# Designing a minibinder against a Xenopus crystallin domain protein

A leucine on a short helix marks the binding site on this target, a beta/gamma crystallin 'Greek key' domain-containing protein from Xenopus. Next to it sits a valine, and nearby runs a strand in which serines alternate with hydrophobic residues. The structures and binding outcomes described here all come from computation, not measurement.

Target sequence: MSTIELFEFRDMHGDSVSLSADSPDLSLVGFLKRAQSLRVFGEPWIAFTDLRYKGHFVVYKEGSYNSIPSVSRLISSLRIVKGGLYEPKITLYEQANYGGRAQVLQKDADSLKPYGLYKLISSHKVEKGAWVIYEGEFYTGNTMVTIAGDTTADYGKTGWCYKASSVKSIEAIDTYLTVGQS

Starting binder, 74 residues: QSEAEAEKYLSATVIYRTADGELNMVILKSKINKKDDDDDDGKESKKRLKKKAKKIEKNFKEYQKEVYEEKKKQ

The two are predicted to dock like this:
């Protein structure tokens, strides 16, 4: 069982909450923007600075983190990367509900133009790992973070139709920054 | 680490089933506040933690209702 334990102070001190599933809003457990340290058991977690898996994010592999400086007192939502980060695989679909042309990616795509899917993706499936989908080419603009097990069947319902331009797999690094420029 | 600092934590567990069928085990831990609890063996800390756990249960029920209503609009 994979868990993340959030502590209100550094060095695993103070009140804490431990979670075993995706958490779209940490106010539901009284820990919104409270964590200053954390501990991960099992599979990696993605910590987000905004609710519902938005904003700046950091990936935490199994281990103890006595401080979390880039997101200290900012963590607002959390996701488990079920299956881990290895061997990432995503399938992008032209039509909603996994219809139309499909392209499997196992590596970053700094542009979707070579695949003929630039700004044409309407659904996707993540088979393994975690991915960032960008509105701009070369990993620019607004982002969507997506992981194995996501139900992303209709970009029209999330406002992502005609936007996806590049896609990057999430590697085991401490910090990803999102730049919202066009 | 001090052995005295390793004592006096209270815990509460809230378990609920998510909309996709997984169990979320939420475990709260709270240090006993000696200033508030000197006379009662941690009764005020226990009361606060129990209240937090009940609030969490209510929050999850309300959230699950919101998710269900959103799915009905599709």
């Amino acid at each position: 069982m994979s868990t993340i334990e959030l502590f209100e102070f550094r060095d695993m001190h103070g009140d804490s909450v431990s979670l075993s599933a995706d958490s779209p809003d940490l106010s539901l457990v009284g820990f919104l923007k409270r964590a200053q340290s954390l501990r991960v058991f099992g599979e990696p977690w993605i910590a987000f600075t905004d609710l519902r898996y938005k904003g700046h994010f950091v990936v935490y592999k199994e281990g103890s983190y006595n401080s979390i400086p880039s997101v200290s007192r900012l963590i607002s939502s959390l996701r488990i990367v079920k299956g881990g980060l290895y061997e990432p695989k995503i399938t992008l679909y032209e039509q909603a509900n996994y219809g139309g042309r499909a392209q499997v990616l196992q590596k970053d795509a700094d542009s979707l133009k070579p695949y003929g899917l630039y700004k044409l993706i309407s659904s996707h499936k993540v088979e393994k790992g975690a991915w960032v989908i960008y509105e701009g080419e070369f990993y620019t603009g607004n982002t969507m973070v997506t992981i194995a097990g996501d139900t992303t069947a209709d970009y029209g319902k999330t406002g992502w139709c005609y936007k996806a331009s590049s896609v990057k797999s999430i590697e085991a690094i401490d910090t990803y920054l999102t730049v919202g420029q066009s | 680490q001090s052995e005295a600092e390793a004592e006096k934590y209270l815990s509460a567990t809230v378990i609920y089933r998510t909309a996709d069928g997984e169990l979320n085990m939420v475990i709260l831990k709270s240090k006993i506040n000696k200033k508030d609890d000197d006379d009662d063996d941690g009764k005020e800390s226990k009361k606060r933690l129990k209240k937090k756990a009940k609030k969490i249960e209510k929050n999850f029920k309300e959230y699950q209702k919101e998710v269900y209503e959103e799915k009905k609009k599709q």

The binder's second strand lies along the target's, with backbone hydrogen bonds to target S16, S18 and S20. Binder V26 meets target L19 and V29, while binder L28 rests against target V17. The binder's helix covers target P24, V29 and L28, the helical leucine. Every edit is made to the binder, and each variant is compared with the working design, the best one up to that point.

1. What happens with N to E at position 24 and N to R at position 59? The pair is predicted to destabilize the complex greatly. Both asparagines hydrogen-bond to the target's backbone, N24 from the second strand to S20 and A21, and N59 from the helix to L28. Longer, charged side chains may fit these spots poorly, but the variant has no reliable bound structure to show which edit matters.

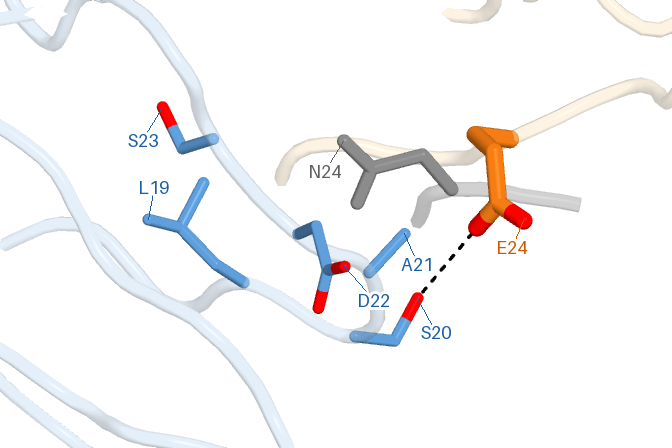
N to E at position 24, with the old side chain in gray, the new one in orange and target residues L19 to S23 in blue. In every panel, a dashed line is a polar contact in that particular model; the text follows the consensus of the predictions, so the two can differ.

2. How do M to K at position 25 and I to T at position 27 fare? The prediction is essentially unchanged. In the second strand, T27 keeps the backbone pairing with target S18, while K25 only grazes target S18 and S20. Binder positions 23 and 25 lose their hydrogen bonds to target S20 at no evident net cost.

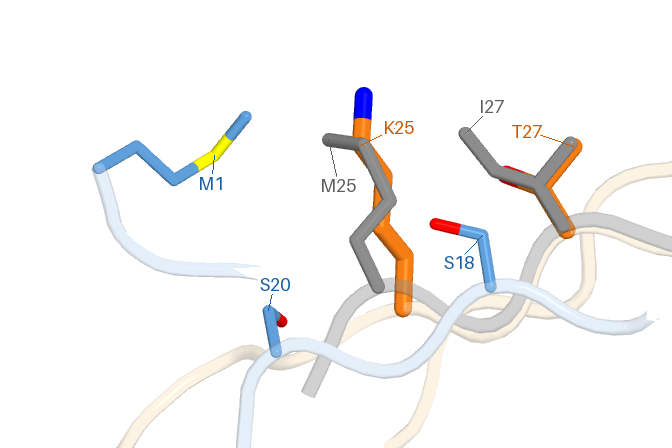
M to K at position 25 and I to T at position 27, beside target M1, S18 and S20.

3. What follows from V to G at position 26 with K to E at position 52? This variant comes out far behind in the prediction and cannot be placed with confidence. Glycine removes the strand side chain that meets target L19 and V29, and glutamate reverses the helix charge that pairs with target D15. Lost packing, a floppier strand or repulsion could each contribute.

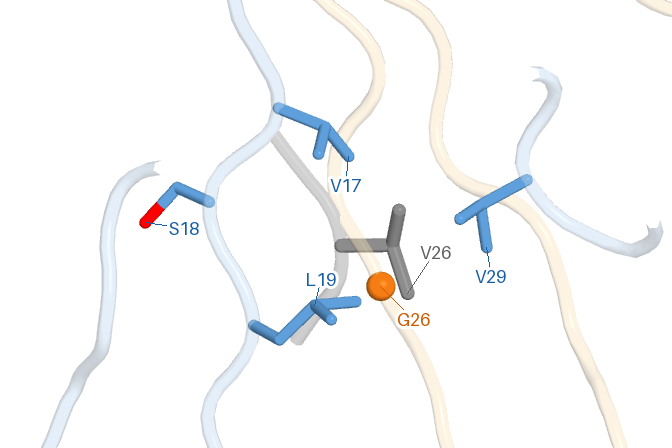
V to G at position 26, with target V17, S18, L19 and V29.

4. What about T to Q at position 18, S to F at position 30 and N to S at position 59? The modelled interface deteriorates sharply, leaving no dependable pose. Binder T18, in the first strand, only brushes target A21, whereas S30 hydrogen-bonds to target D15 and N59 to the backbone of target L28. Phenylalanine lacks the hydroxyl for the first bond, and serine may be too short for the second.

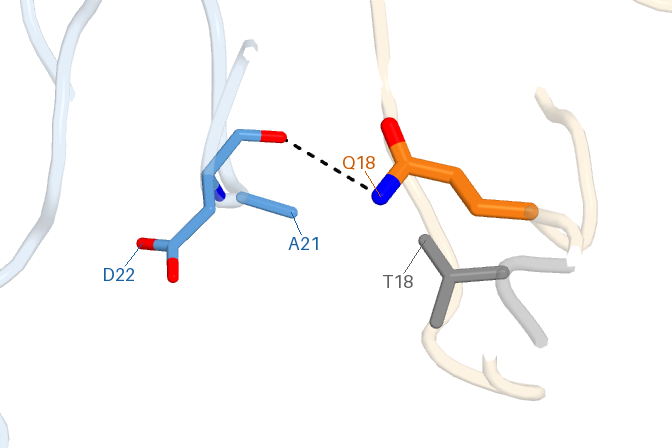
T to Q at position 18, near target A21 and D22.

5. How does the complex respond to I to P at position 27, F to Y at position 60 and Y to H at position 63? Together they are predicted to destabilize it severely, and the binder's placement becomes uncertain. Proline has no backbone NH, so it plausibly disrupts pairing with target S18. The helix edits also alter the rings covering target P24, L28 and V29, so the cause is not isolated.

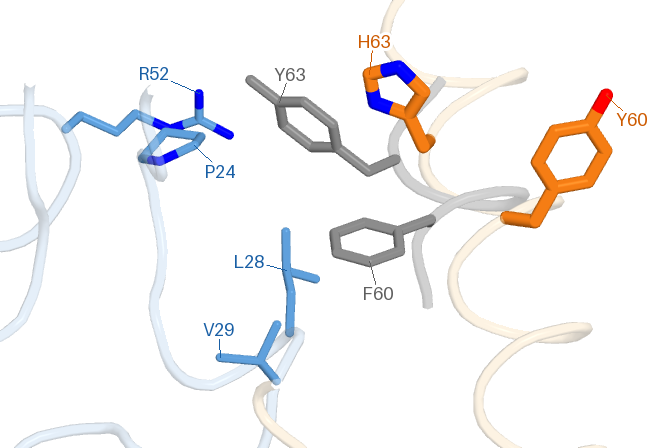
Y to H at position 63 and F to Y at position 60, laid onto the earlier design's pose beside target P24, L28, V29 and R52.

6. Where do T to K at position 18 and L to S at position 28 leave the design? It falls far behind in the prediction, with no trustworthy bound arrangement. Binder T18 hardly reaches the target, but binder L28 lies against target V17. A small, polar serine probably covers that valine poorly, though the lysine may share the blame.

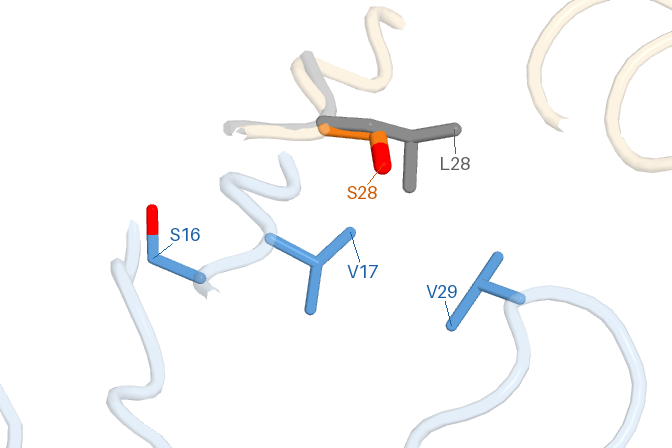
L to S at binder position 28, with target S16, V17 and V29.

7. What is the effect of T to N at position 18 with F to Y at position 60? The modelled interface improves, and this variant becomes the working design. Binder Y60 sits against target L28 and V29 as phenylalanine does. N18 gives up a faint touch on target A21, and binder L23 loses its hydrogen bond to target S20. These contacts do not explain the gain.

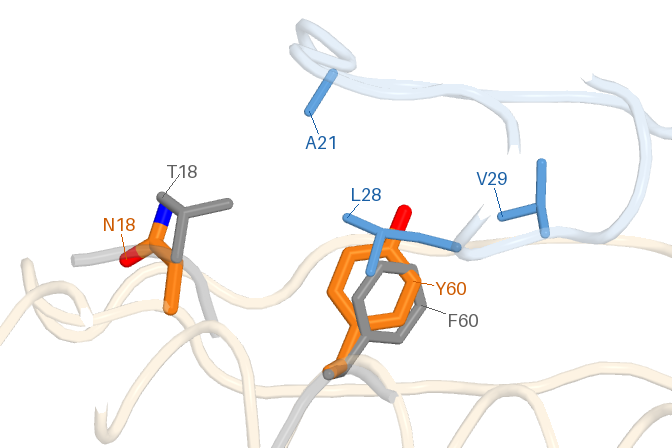
F to Y at position 60 and T to N at position 18, with target A21, L28 and V29.

8. What comes of K to V at position 31, D to L at position 37 and I to V at position 56? They are predicted to stabilize the complex, and all are carried forward. Where K31 merely skims target D15, V31 makes a backbone hydrogen bond to it and nestles against target G14. In the helix, V56 still meets target V29, while loop residue L37 has no lasting target contact. Binder E7 gains contacts with target H13 and G14, as S30 and K52 lose their bonds to target D15. A closer fit at this end of the strand may explain the result.

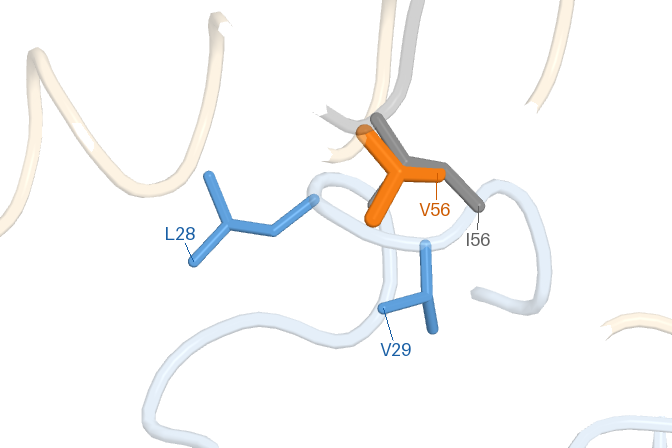
I to V at position 56, beside target L28 and V29.

9. How do E to P at position 5 and Y to Q at position 60 compare? The variant comes out ahead in the prediction and is the new working design. Position 5, in a loop, has no steady hold on the target before or after, and Q60 touches target L28 and V29 far more lightly than tyrosine. Binder K52 regains its salt bridge to target D15, while E22 loses its own to target K82. The contacts offer no clear reason, but a ring at position 60 appears dispensable.

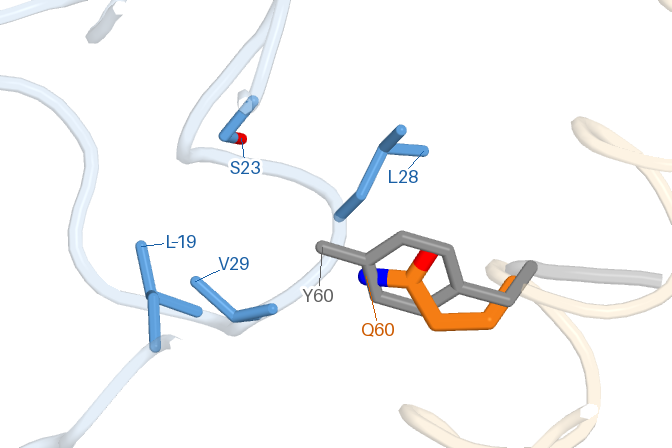
Y to Q at position 60, with target L19, S23, L28 and V29.

10. What do M to K at position 25, S to K at position 30 and Q to N at position 64 do? Predicted binding stays about level, so the edits are not kept. K25 retains a backbone hydrogen bond to target S20, K30 leans on target D15, and helix position 64 still has no steady partner. Elsewhere, the salt bridge to target D15 goes and the one to target K82 returns, changes that may offset each other.

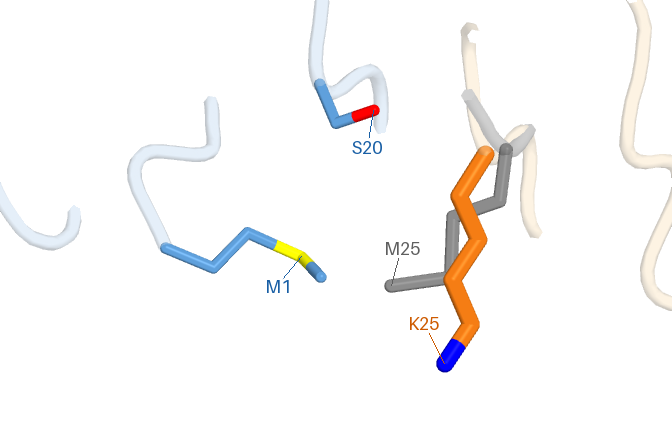
M to K at position 25, near target M1 and S20.

11. What results from Y to F at position 16 and L to A at position 28? The modelled interface deteriorates badly, and no convincing pose remains. Binder Y16, in the first strand, only grazes target A21, while alanine removes most of the side chain that meets target V17. As with serine, shortening binder L28 is the likelier cause, although neither edit is tested alone.

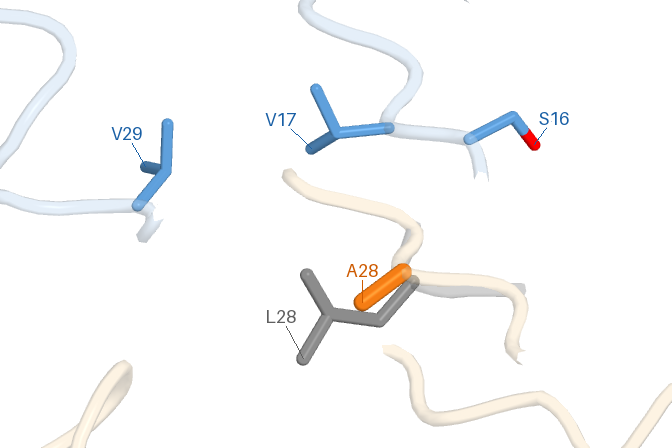
L to A at binder position 28, with target S16, V17 and V29.

12. How does the design take L to M at position 28 and Y to F at position 63? It comes out far behind in the prediction. Binder M28 meets target V29 instead of V17, and F63 lies on target L28 and V29, losing tyrosine's contact with target P24. Salt bridges to target E5 and D15 disappear, though the one to K82 returns. The binder seems to shift, suggesting that hydrophobic character alone is not enough at one or both positions.

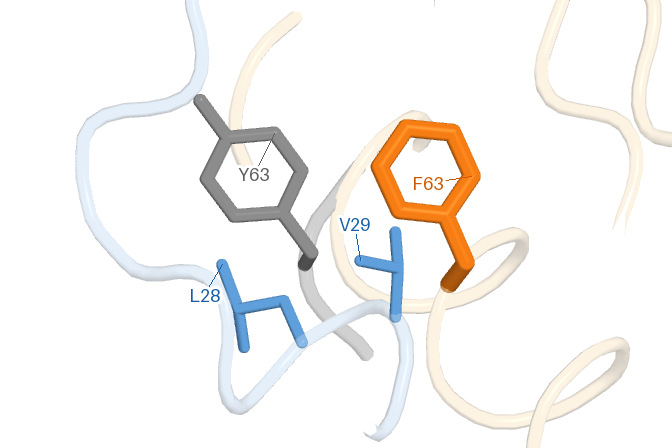
Y to F at position 63, with the old binder laid onto the new pose beside target L28 and V29.

13. What happens with E to D at position 7, N to H at position 24 and I to R at position 27? The modelled interface holds steady, and the working design stands. The shorter D7 scarcely reaches target H13, H24 stays against target A21 and hydrogen-bonds to S20, and binder K52 loses its salt bridge. R27 preserves the pairing with target S18, which suggests that this position contributes mainly through its backbone.

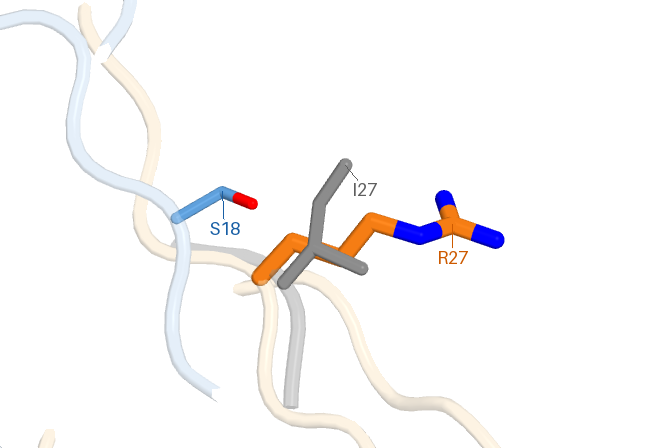
I to R at position 27, beside target S18.

14. What about E to Q at position 7 with V to N at position 26? These edits are predicted to destabilize the complex greatly, leaving its geometry unresolved. Glutamine is similar in size to the glutamate resting on target H13, but asparagine brings a polar amide to hydrophobic target L19 and V29. Together with the glycine variant, this points to a need for nonpolar packing at position 26.

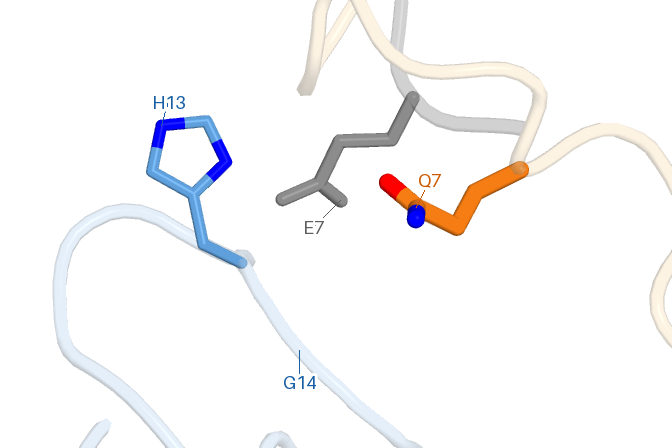
E to Q at position 7, laid onto the earlier design's pose near target H13 and G14.

15. How do K to H at position 29 and S to Y at position 30 fare? The variant comes out behind in the prediction. H29 keeps the backbone pairing with target S16 and adds further contact there, while Y30 lies against target D15. However, lysine's salt bridge to target E5 is gone, as is that from binder K52 to D15. Those losses may outweigh the relief of removing a positive charge near target R39.

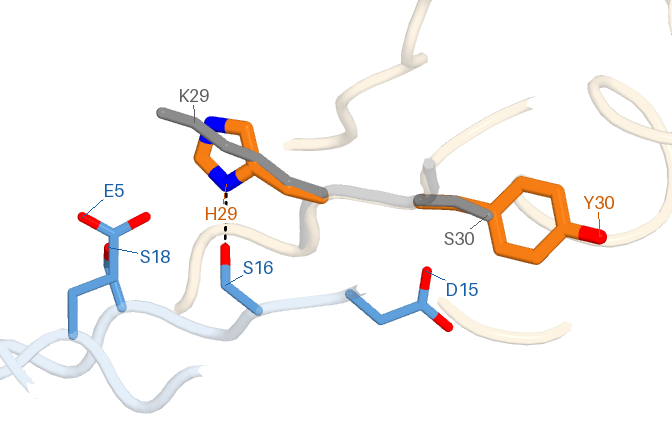
K to H at position 29 and S to Y at position 30, with target E5, D15, S16 and S18.

16. What do M to K at position 25 and I to T at position 27 do in the current working design? They make no appreciable difference to predicted binding and are not adopted. Backbone bonds to target S20 and S18 persist, and only isoleucine's packing against S18 is lost. Polar side chains probably suit these positions because they lie alongside serines.

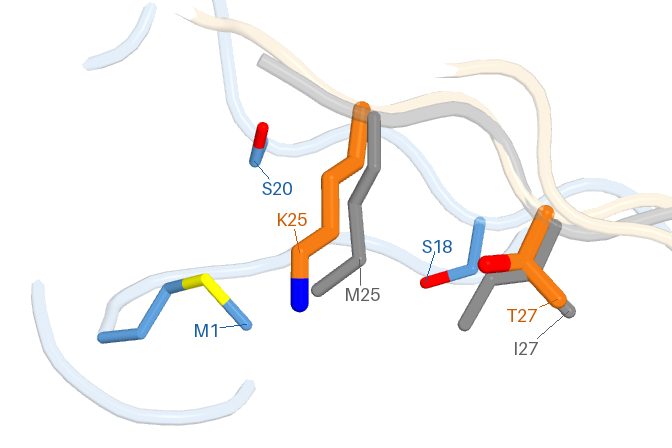
M to K at position 25 and I to T at position 27, near target M1, S18 and S20.

17. What follows from N to R at position 24 and V to A at position 31? The modelled interface deteriorates. Binder A31 keeps valine's contacts with target G14 and D15. R24 still meets target A21 but brings a positive charge close to target K82, and binder I27 loses its packing against target S18. Repulsion is a plausible cause, though the smaller alanine may also contribute.

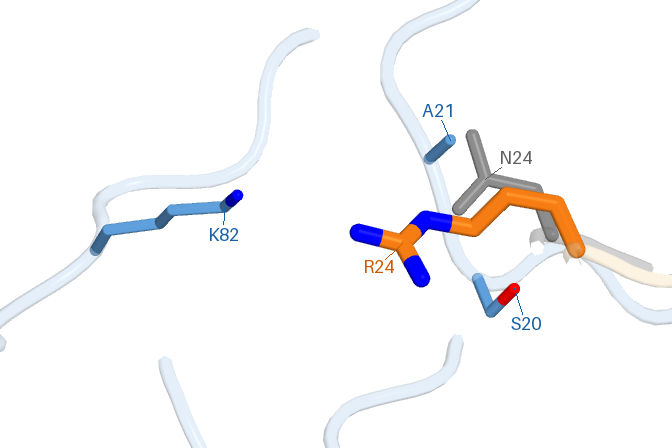
N to R at position 24, with target S20, A21 and K82.

18. Where do E to R at position 3, N to F at position 59 and Y to Q at position 63 lead? The variant lands far behind in the prediction. Loop position 3 has no steady target contact either way. F59 still touches target L28 but cannot make asparagine's hydrogen bond to its backbone, and Q63 lets go of target P24 and L28. A looser hold on the target's helix probably outweighs the restored salt bridge from binder E22 to target K82.

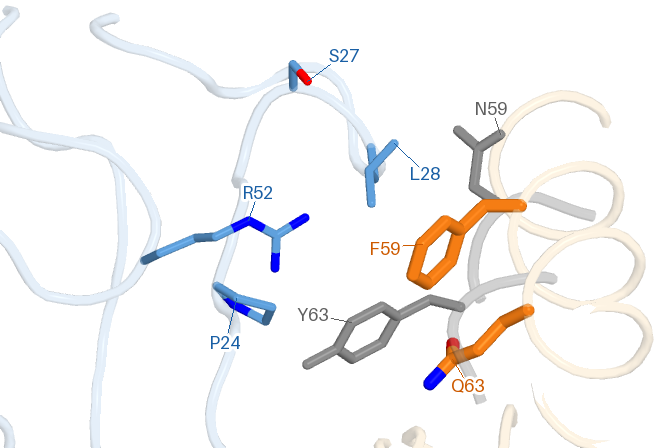
N to F at position 59 and Y to Q at position 63, with target P24, S27, L28 and R52.

The best design overall is variant 9, which comes out far ahead of the start in the prediction and has a confidently modelled interface. It carries P5, N18, V31, L37, V56 and Q60.

Final sequence: QSEAPAEKYLSATVIYRNADGELNMVILKSVINKKDLDDDDGKESKKRLKKKAKKVEKNQKEYQKEVYEEKKKQ

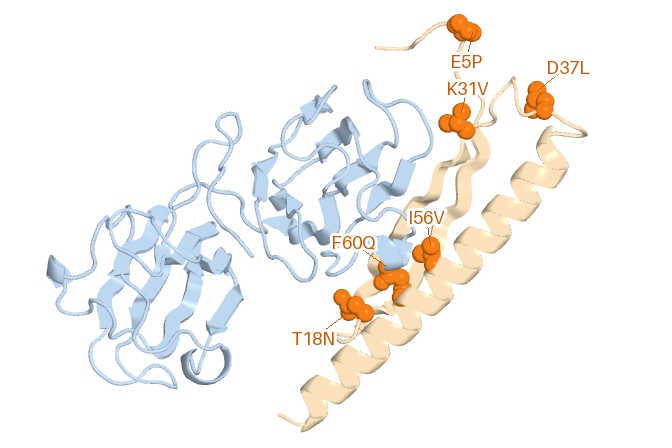
The final complex, with the target in pale blue, the binder in pale orange and side chains that differ from the start as orange spheres.

Because the edits come in groups, lessons about single positions are inferences. The predictions favor a binder strand whose positions 25, 27 and 29 pair with the backbone of target S20, S18 and S16. Positions 25 and 27 accept polar or positively charged side chains, whereas binder V26 and L28 appear to need their hydrophobic shapes to fit target V17, L19 and V29. On the binder's helix, the predictions favor N59 to hydrogen-bond to target L28 and Y63 to cover target P24 and L28, with valine sufficient at 56 and no ring required at 60.

At the edges, the favored choices are lysine at 29 facing target E5, valine at 31 against target G14, and asparagine or histidine at 24. The salt bridge from binder K52 can lapse without a predicted penalty, though reversing that charge is suspect. The predictions argue against proline in the paired strand, small or polar residues at 26 and 28, a charged residue at 24, and replacing N59 or Y63.